# Side-chain substitutions in a minibinder against an Enterococcus NAD(P)-binding domain-containing protein

The starting design was a 66-residue minibinder that set its β-strands against helices of the target, an NAD(P)-binding domain-containing protein from Enterococcus.

Target sequence: MKRLAILGAAGTIGQRSRQKLLERTNRPLVLYARRATERLHEIDAARETIIDGDFLDLGRLVRALQGCQSVFLTDIHDPRATLRVIEAMKLAQVNQLISVAPEKRLCTSAALKQLADLTAPFLAPEKHQLLLQQKNRLMSYQLIVGSELAVRFVHLPSMEECMLQPGGWQEAVAEEMLAMYHCYTA

Starting binder: MKIYKLDDLELEVEQYSENSLDIMIKKKGYMVAFAQVKKDGSIVKAMKLSEKTEKKIREIAKEVLS

This is the structural model for those sequences.
């Protein structure tokens, strides 16, 4: 039976998706994250394989994705890492991707141009860091869109909405990622 | 890591493999685009790049990946 891979499995979205996949499917899971063995403990040791790795290690990613049906990409904050994931999926011949994406209004050409034109020196340090995070996720989104992978996106809520619902928004994102997975027929 | 300048851009180059470079394209210290260039001159990019920038990236690849 082909496996399901969760990349970023130790993050909140990753762990919520993991729990839902264990409850609602019978598939083996690959749980991939930095320091994964420190941050995760098997819920079902017969079904779960925990792999310590970062997303810049192409060889490890390729090996982790062998025999997978689909990939759940729960973190796209680094476009270099996102590119490695795309490359690893192609090399492992895994075409089905369920990925988080930036807030939908930011994924337009006009929003991209506006974000690229903003100057950082006038922002408070906290807002500057948030702007950089949004630009980085948008670069990742562009790489995935251009990848020719069969992707289904789950757009994250706005930064403001995320701050108003700590924990709850990640649960909702994980629920939508499961819905997108069920759109792929096994 | 090597840094190249092009107009107001800084191109931070890191060799990822024998045949590819990661290029972080920065303006005033923060990343505005990302590209990977391979030995054959092919470019995968996150944001749109000008022809001038793509030409510079290919020149860098020829220099570094030779």
């Amino acid at each position: 039976m082909k496996r399901l891979a969760i990349l970023g499995a130790a993050g909140t979205i990753g762990q919520r998706s993991r729990q839902k996949l264990l409850e609602r499917t019978n598939r083996p899971l690959v749980l991939y994250a930095r320091r994964a063995t420190e941050r995760l403990h098997e819920i079902d040791a017969a079904r779960e394989t925990i792999i310590d790795g970062d997303f810049l290690d192409l060889g490890r990613l390729v090996r982790a994705l062998q025999g997978c049906q689909s990939v759940f990409l729960t973190d796209i904050h680094d476009p270099r890492a996102t590119l490695r994931v795309i490359e690893a999926m192609k090399l492992a011949q895994v075409n089905q991707l369920i990925s988080v994406a930036p807030e939908k209004r930011l994924c337009t050409s006009a929003a991209l141009k506006q974000l690229a034109d903003l100057t950082a020196p006038f922002l408070a340090p906290e807002k500057h860091q948030l702007l950089l995070q949004q630009k980085n996720r948008l670069m990742s989104y562009q790489l995935i869109v251009g990848s020719e992978l069969a992707v289904r996106f789950v757009h994250l809520p706005s930064m403001e909405e995320c701050m108003l619902q700590p924990g709850g928004w990640q649960e909702a994102v994980a629920e939508e990622m499961l819905a997108m997975y069920h759109c792929y027929t096994a | 890591m090597k840094i190249y300048k092009l107009d107001d851009l800084e191109l931070e180059v890191e060799q990822y493999s024998e045949n590819s470079l990661d290029i972080m394209i920065k303006k005033k210290g923060y990343m505005v685009a990302f590209a990977q260039v391979k030995k054959d001159g092919s470019i995968v990019k996150a944001m749109k790049l000008s022809e001038k920038t793509e030409k510079k990236i290919r020149e860098i690849a020829k220099e570094v990946l030779s």

All structures and binding outcomes described here were predicted by computer, and none was measured.

Binder E14 and D22 formed salt bridges with target R80 and R84, respectively, and binder Y16 lay against R84. Binder F34 rested on target P79, R80 and L83, while binder Q36 touched L83 and hydrogen-bonded to E87. Binder M31, A46 and M47 gathered around target M139, with M31 also reaching P79 and A46 reaching L143. Binder Y30 met target L132.

## Trial 1: A46V

Carrying A46V, the binder was predicted to be impaired in binding relative to the starting design. The alanine, on strand 5, had fitted against target M139 and L143, whereas the variant could not be placed reliably. Valine's extra methyl groups may have crowded a close hydrophobic fit. The substitution was discarded.

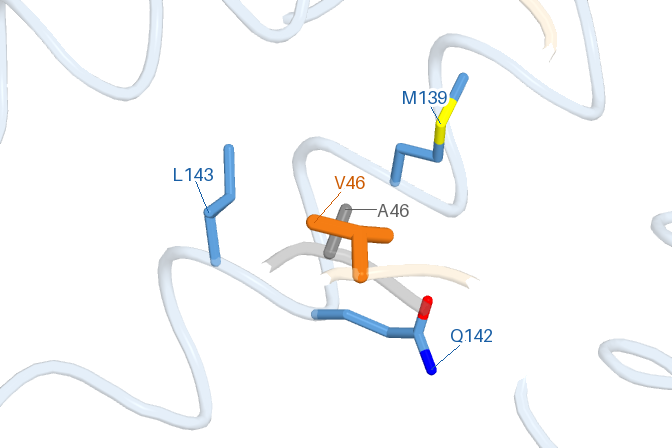
A46V beside target M139, Q142 and L143, with the old side chain in gray, the new one in orange and target residues in blue. Throughout, dashed lines are the polar contacts of just the one model drawn; a bond that most other predictions lack is treated as absent in the text.

## Trial 2: Q36L

Predicted binding strength for the Q36L variant was lower than for the starting design. The strand 4 glutamine had touched target L83 and hydrogen-bonded to E87. With leucine, no dependable binding arrangement emerged, so its contacts were unknown, although its branched shape may have suited the site poorly. Glutamine was retained.

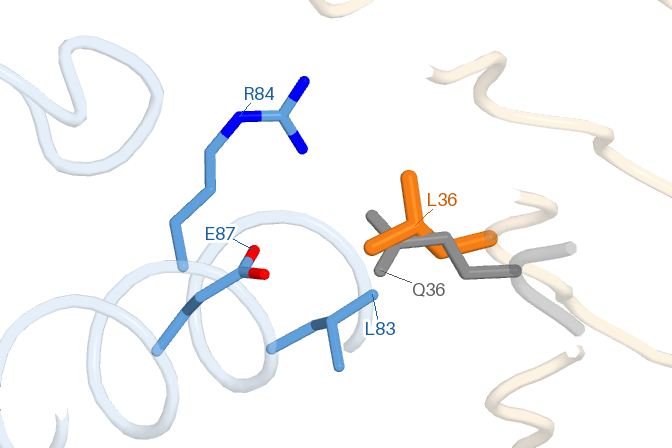
Q36L near target L83, R84 and E87.

## Trial 3: E14L and M31K

When E14L and M31K were applied together, contact with the target was expected to strengthen greatly. On strand 2, L14 only grazed target R80, and the salt bridge to that arginine passed from binder E14 to D22. On strand 4, K31 gave up methionine's contact with target P79 but stayed against M139, as lysine's long aliphatic stem allows.

Binder M24 and K28 gained contacts with target M139 and T119, respectively, while binder Y30 left target L132. Neither substitution could be credited alone, and both were carried forward.

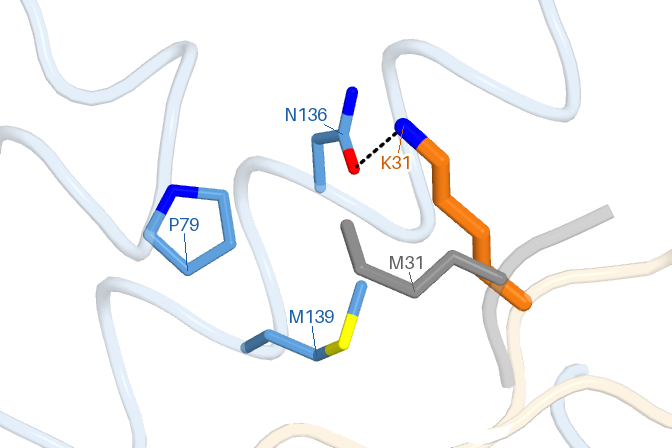
M31K with target P79, N136 and M139.

## Trial 4: D22Y

Carrying D22Y, the binder was predicted to be severely impaired in binding relative to the best design so far. The strand 3 aspartate had formed salt bridges with target R80 and R84, and the variant had no trustworthy placement. A bulky, neutral ring probably could not replace a compact negative charge beside these arginines. Aspartate stayed.

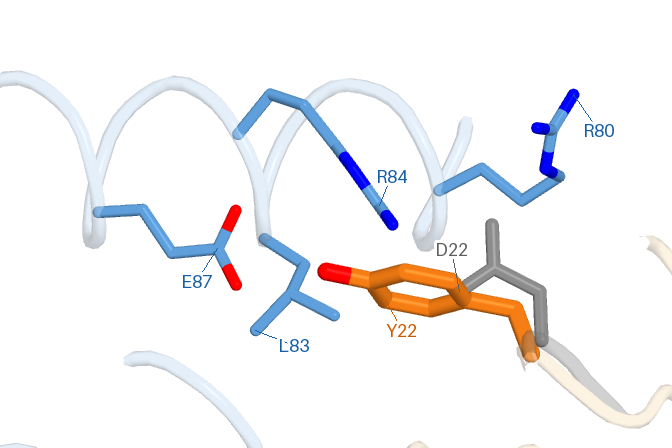
D22Y, laid onto the earlier design's pose, with target R80, L83, R84 and E87.

## Trial 5: F34M

Computed binding strength for the F34M variant was far lower than for the best design so far. From strand 4, phenylalanine had spanned target P79, R80, L83 and L143. Methionine left the complex poorly defined, suggesting that this patch needed a broad, rigid ring and that hydrophobicity alone was insufficient. Phenylalanine was kept.

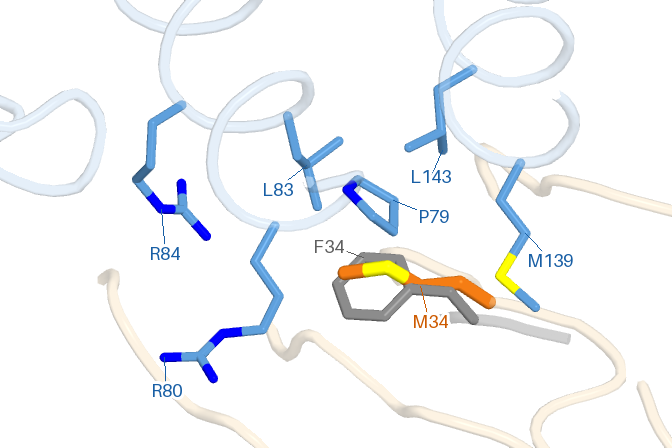
F34M among target P79, R80, L83, R84, M139 and L143.

## Trial 6: A46V

When A46V was applied again, now alongside L14 and K31, contact with the target was expected to weaken sharply against the best design so far. Alanine had still nestled against target M139 and L143, and valine again gave no reliable complex. The same response in both backgrounds supported a tight limit on size, and alanine remained.

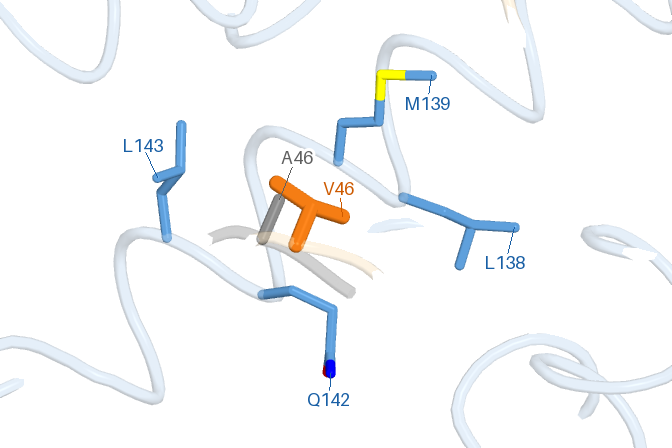
A46V with target L138, M139, Q142 and L143.

## Trial 7: Y30K

Carrying Y30K, the binder was modelled as greatly impaired in binding relative to the best design so far. The strand 4 tyrosine had lain against target T119, A120, H128 and L131 and hydrogen-bonded to the A120 backbone. The variant's position was uncertain. A positive charge was plausibly unwelcome on this partly hydrophobic surface near target K135, and lysine was dropped.

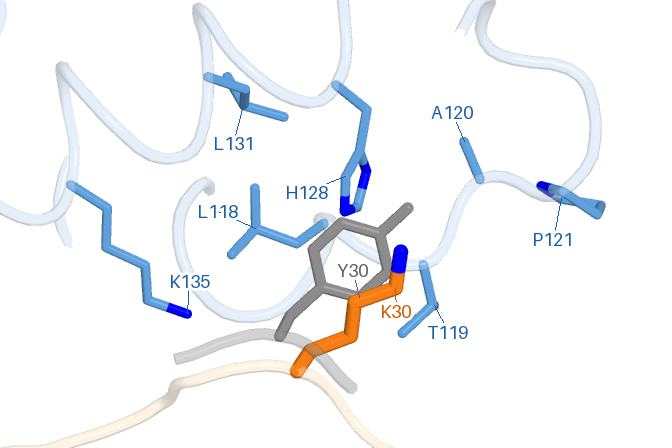
Y30K with target T119, A120, H128, L131 and K135.

## Trial 8: A33M

Predicted binding strength for the A33M variant was lower than for the best design so far. Both side chains at this strand 4 position merely brushed target M139. Binder Y16 gained contact with target L58 and a hydrogen bond to R84, but binder M24 lost target M139 and binder F34 lost L143. The added bulk may have unsettled its neighbours, and it was not kept.

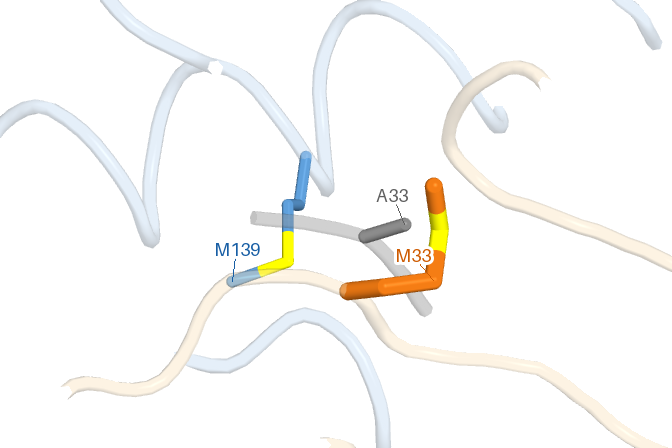
A33M beside target M139.

## Trial 9: Y30M

When Y30M was applied, contact with the target was expected to strengthen over the best design so far. Methionine kept tyrosine's contacts with target T119, H128 and L131 but lost those with A120, including the hydrogen bond. Binder K31 gained a backbone hydrogen bond to target K135. A flexible, uncharged chain may have let the strand settle more closely. Y30M was carried forward.

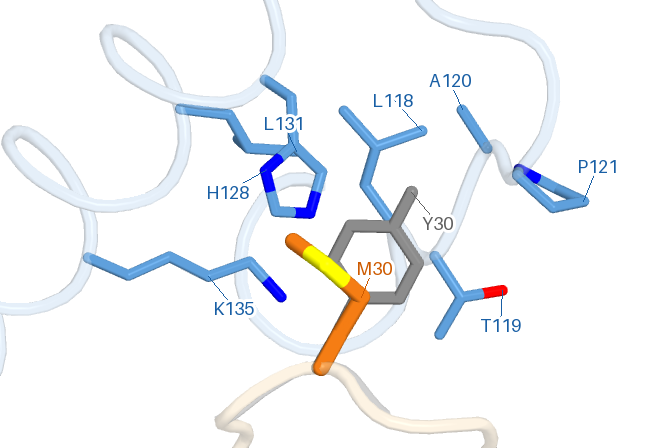
Y30M with target T119, A120, H128, L131 and K135.

## Trial 10: Y16D and A33M

Carrying Y16D and A33M, the binder was predicted to be heavily impaired in binding relative to the best design so far. On strand 2, aspartate still touched target R84 and formed salt bridges with R80 and R84, but lacked tyrosine's hydrogen bond to the target L56 backbone. Binder M33 again only skimmed target M139.

Binder K31 lost its hydrogen bond to target N136. Binder M47 gained target A116 but lost M139 and its backbone hydrogen bond to Q142. Because A33M had already been unfavourable alone, the effect of Y16D was unresolved. Both were discarded.

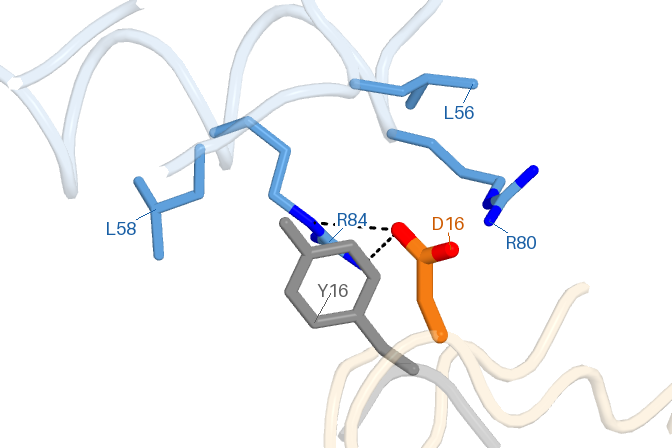
Y16D with target L56, L58, R80 and R84.

## Trial 11: A33K

Computed binding strength for the A33K variant was lower than for the best design so far. Lysine, like alanine, scarcely reached target M139. Binder M24 lost contact with that residue, and binder K31 lost its hydrogen bonds to target K135 and N136. As with methionine, a long side chain seemed to disturb nearby contacts while adding little. Alanine stayed.

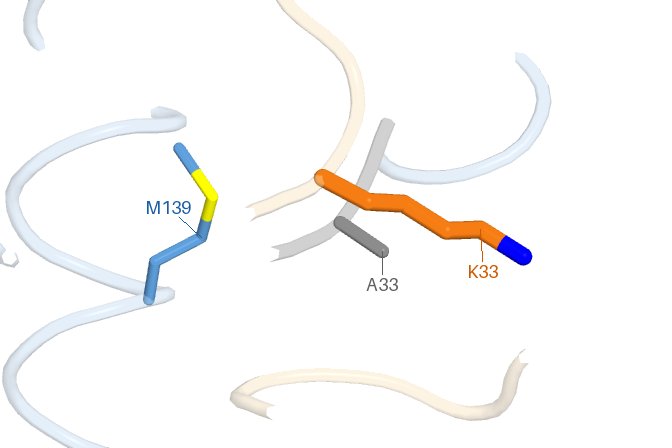
A33K beside target M139.

## Trial 12: M24D

When M24D was applied, contact with the target was expected to strengthen relative to the best design so far. The strand 3 methionine had rested on target M139, whereas aspartate made no lasting contact with the target. Binder M47 picked up target A116, but the contacts did not clearly explain the gain. M24D was carried forward.

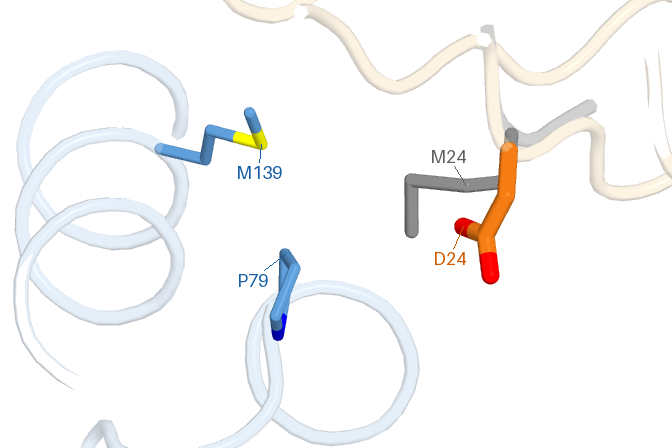
M24D near target P79 and M139.

## Trial 13: V32F and Q36W

Carrying V32F and Q36W, the binder was predicted to be strongly impaired in binding relative to the best design so far. On strand 4, F32 remained as marginal to the interface as valine had been. W36 lay against target L83 and E87 without glutamine's hydrogen bond.

Binder Y16 shifted from target R84 to L56 and R80, and binder K38 gained a salt bridge with target E87. However, binder D22 lost its salt bridge with target R80, and binder K27 left T119. The added rings may have displaced the sheet, though their effects could not be separated. Neither was kept.

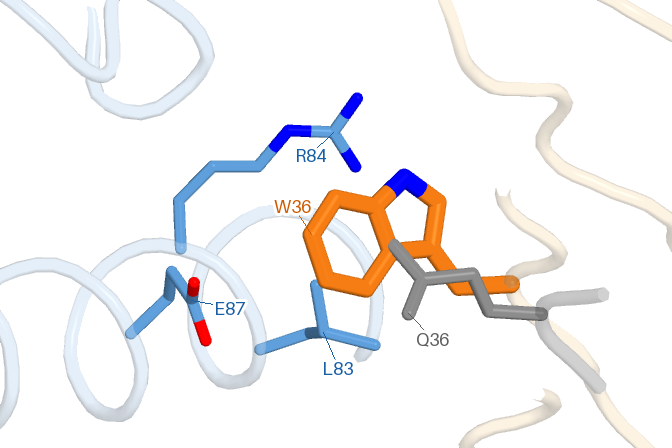
Q36W with target L83, R84 and E87.

## Trial 14: Q36R

Predicted binding strength for the Q36R variant was far lower than for the best design so far. Arginine kept the contact with target L83 and formed a salt bridge with E87, but brought its positive charge close to target R84. Binder Y16 and V44 gained contacts with target E87 and L83, respectively, while binder K31 lost its backbone hydrogen bond to K135. Repulsion may have outweighed the new pairing, and arginine was rejected.

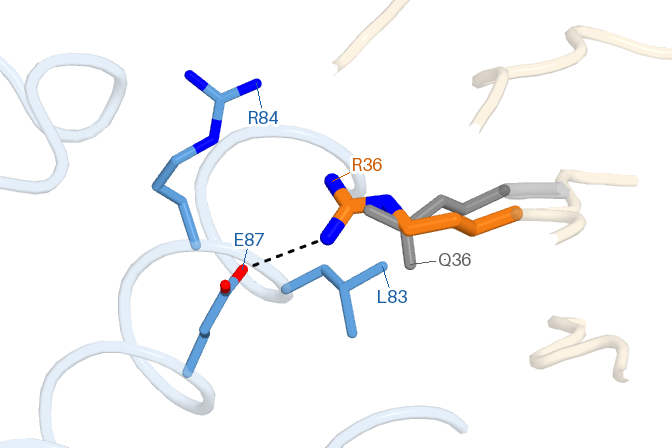
Q36R with target L83, R84 and E87.

## Trial 15: Q36M

When Q36M was applied, contact with the target was expected to strengthen over the best design so far. Methionine stayed against target L83 without the hydrogen bond to E87, so that bond appeared dispensable. A slender, uncharged chain may have covered L83 while avoiding leucine's branching, tryptophan's bulk and arginine's charge. Q36M was carried forward.

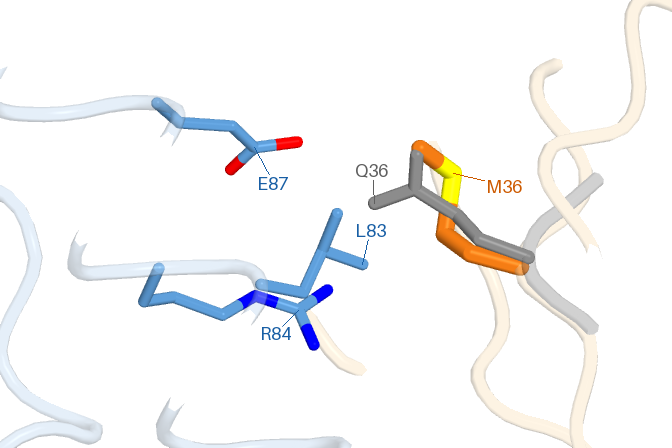
Q36M with target L83, R84 and E87.

## Trial 16: M30L

Carrying M30L, the binder was modelled as impaired in binding relative to the best design so far. Methionine had by then reached target T119, H128, L131, L132 and K135. Leucine gained A120 but lost H128 and L132, and binder M47 left target A116. The shorter, branched chain apparently could not span the same surface, so methionine stayed.

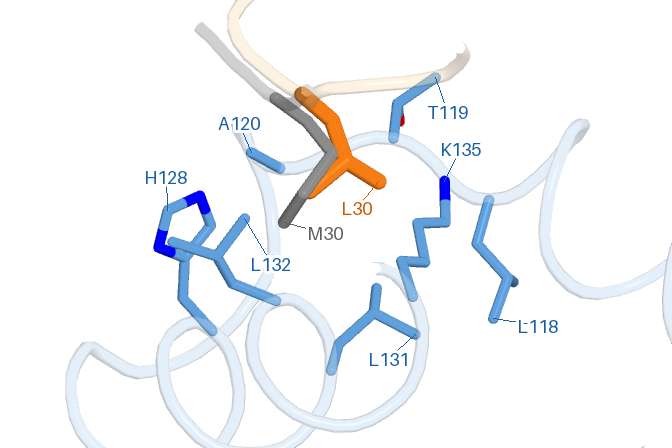
M30L with target T119, A120, H128, L131, L132 and K135.

## Trial 17: K28E

Computed binding strength for the K28E variant was about level with the best design so far. From a binder loop, glutamate touched target T119 as lysine had and added a hydrogen bond to it. The sign of the charge seemed to matter little beside this neutral residue. Lysine was retained.

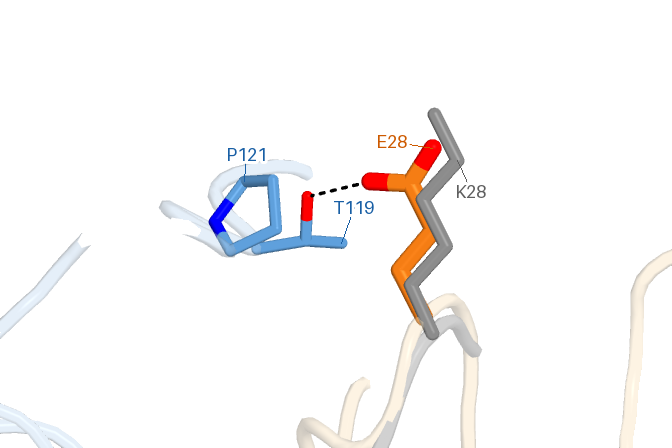
K28E near target T119 and P121.

## Trial 18: V32I

When V32I was applied, contact with the target was expected to persist essentially unchanged from the best design so far. Both side chains only grazed target A116, T119, K135 and M139, so the extra carbon presumably found little to engage. Valine was retained.

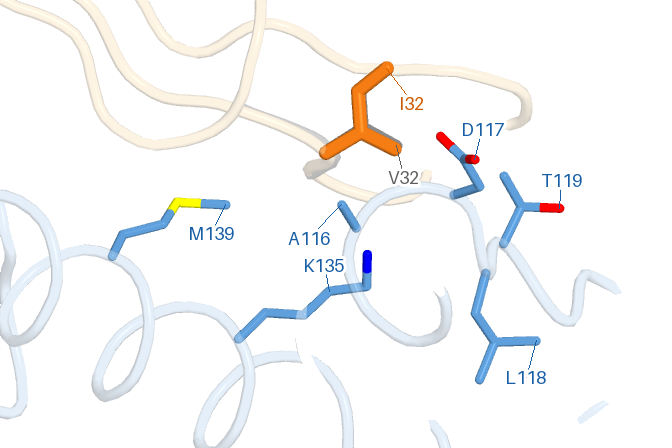
V32I with target A116, T119, K135 and M139.

## The final design and the target's preferences

The best design overall came from trial 15 and carried E14L, M24D, Y30M, M31K and Q36M. It was predicted to bind far better than the starting design, with a confidently modelled interface.

Final binder: MKIYKLDDLELEVLQYSENSLDIDIKKKGMKVAFAMVKKDGSIVKAMKLSEKTEKKIREIAKEVLS

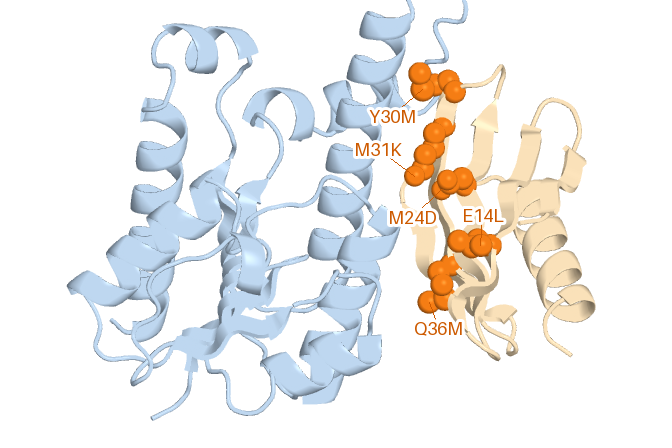
The final complex, with the target in pale blue, the binder in pale orange and side chains that differ from the start as orange spheres.

The predictions favoured a compact acidic residue at binder position 22, facing target R80 and R84, and an aromatic ring at 34, covering P79, R80, L83 and L143. They favoured small alanines at binder 46, against target M139 and L143, and at 33. Flexible, uncharged methionine was preferred at binder 30, along target H128, L131 and L132, and at 36, over L83.

Binder Y16, K31 and M47 added packing and hydrogen bonds, although none was varied alone. Aspartate was preferred to methionine at binder 24 for unclear reasons, while 28 and 32 tolerated glutamate and isoleucine, respectively.

The predictions disfavoured enlarging binder 33 or 46, removing the charge at 22 or the ring at 34, and placing leucine or a positive charge at 30 or 36. New salt bridges did not ensure better predicted binding, and close, uncrowded hydrophobic fit around the existing D22 charge pairing appeared to matter more.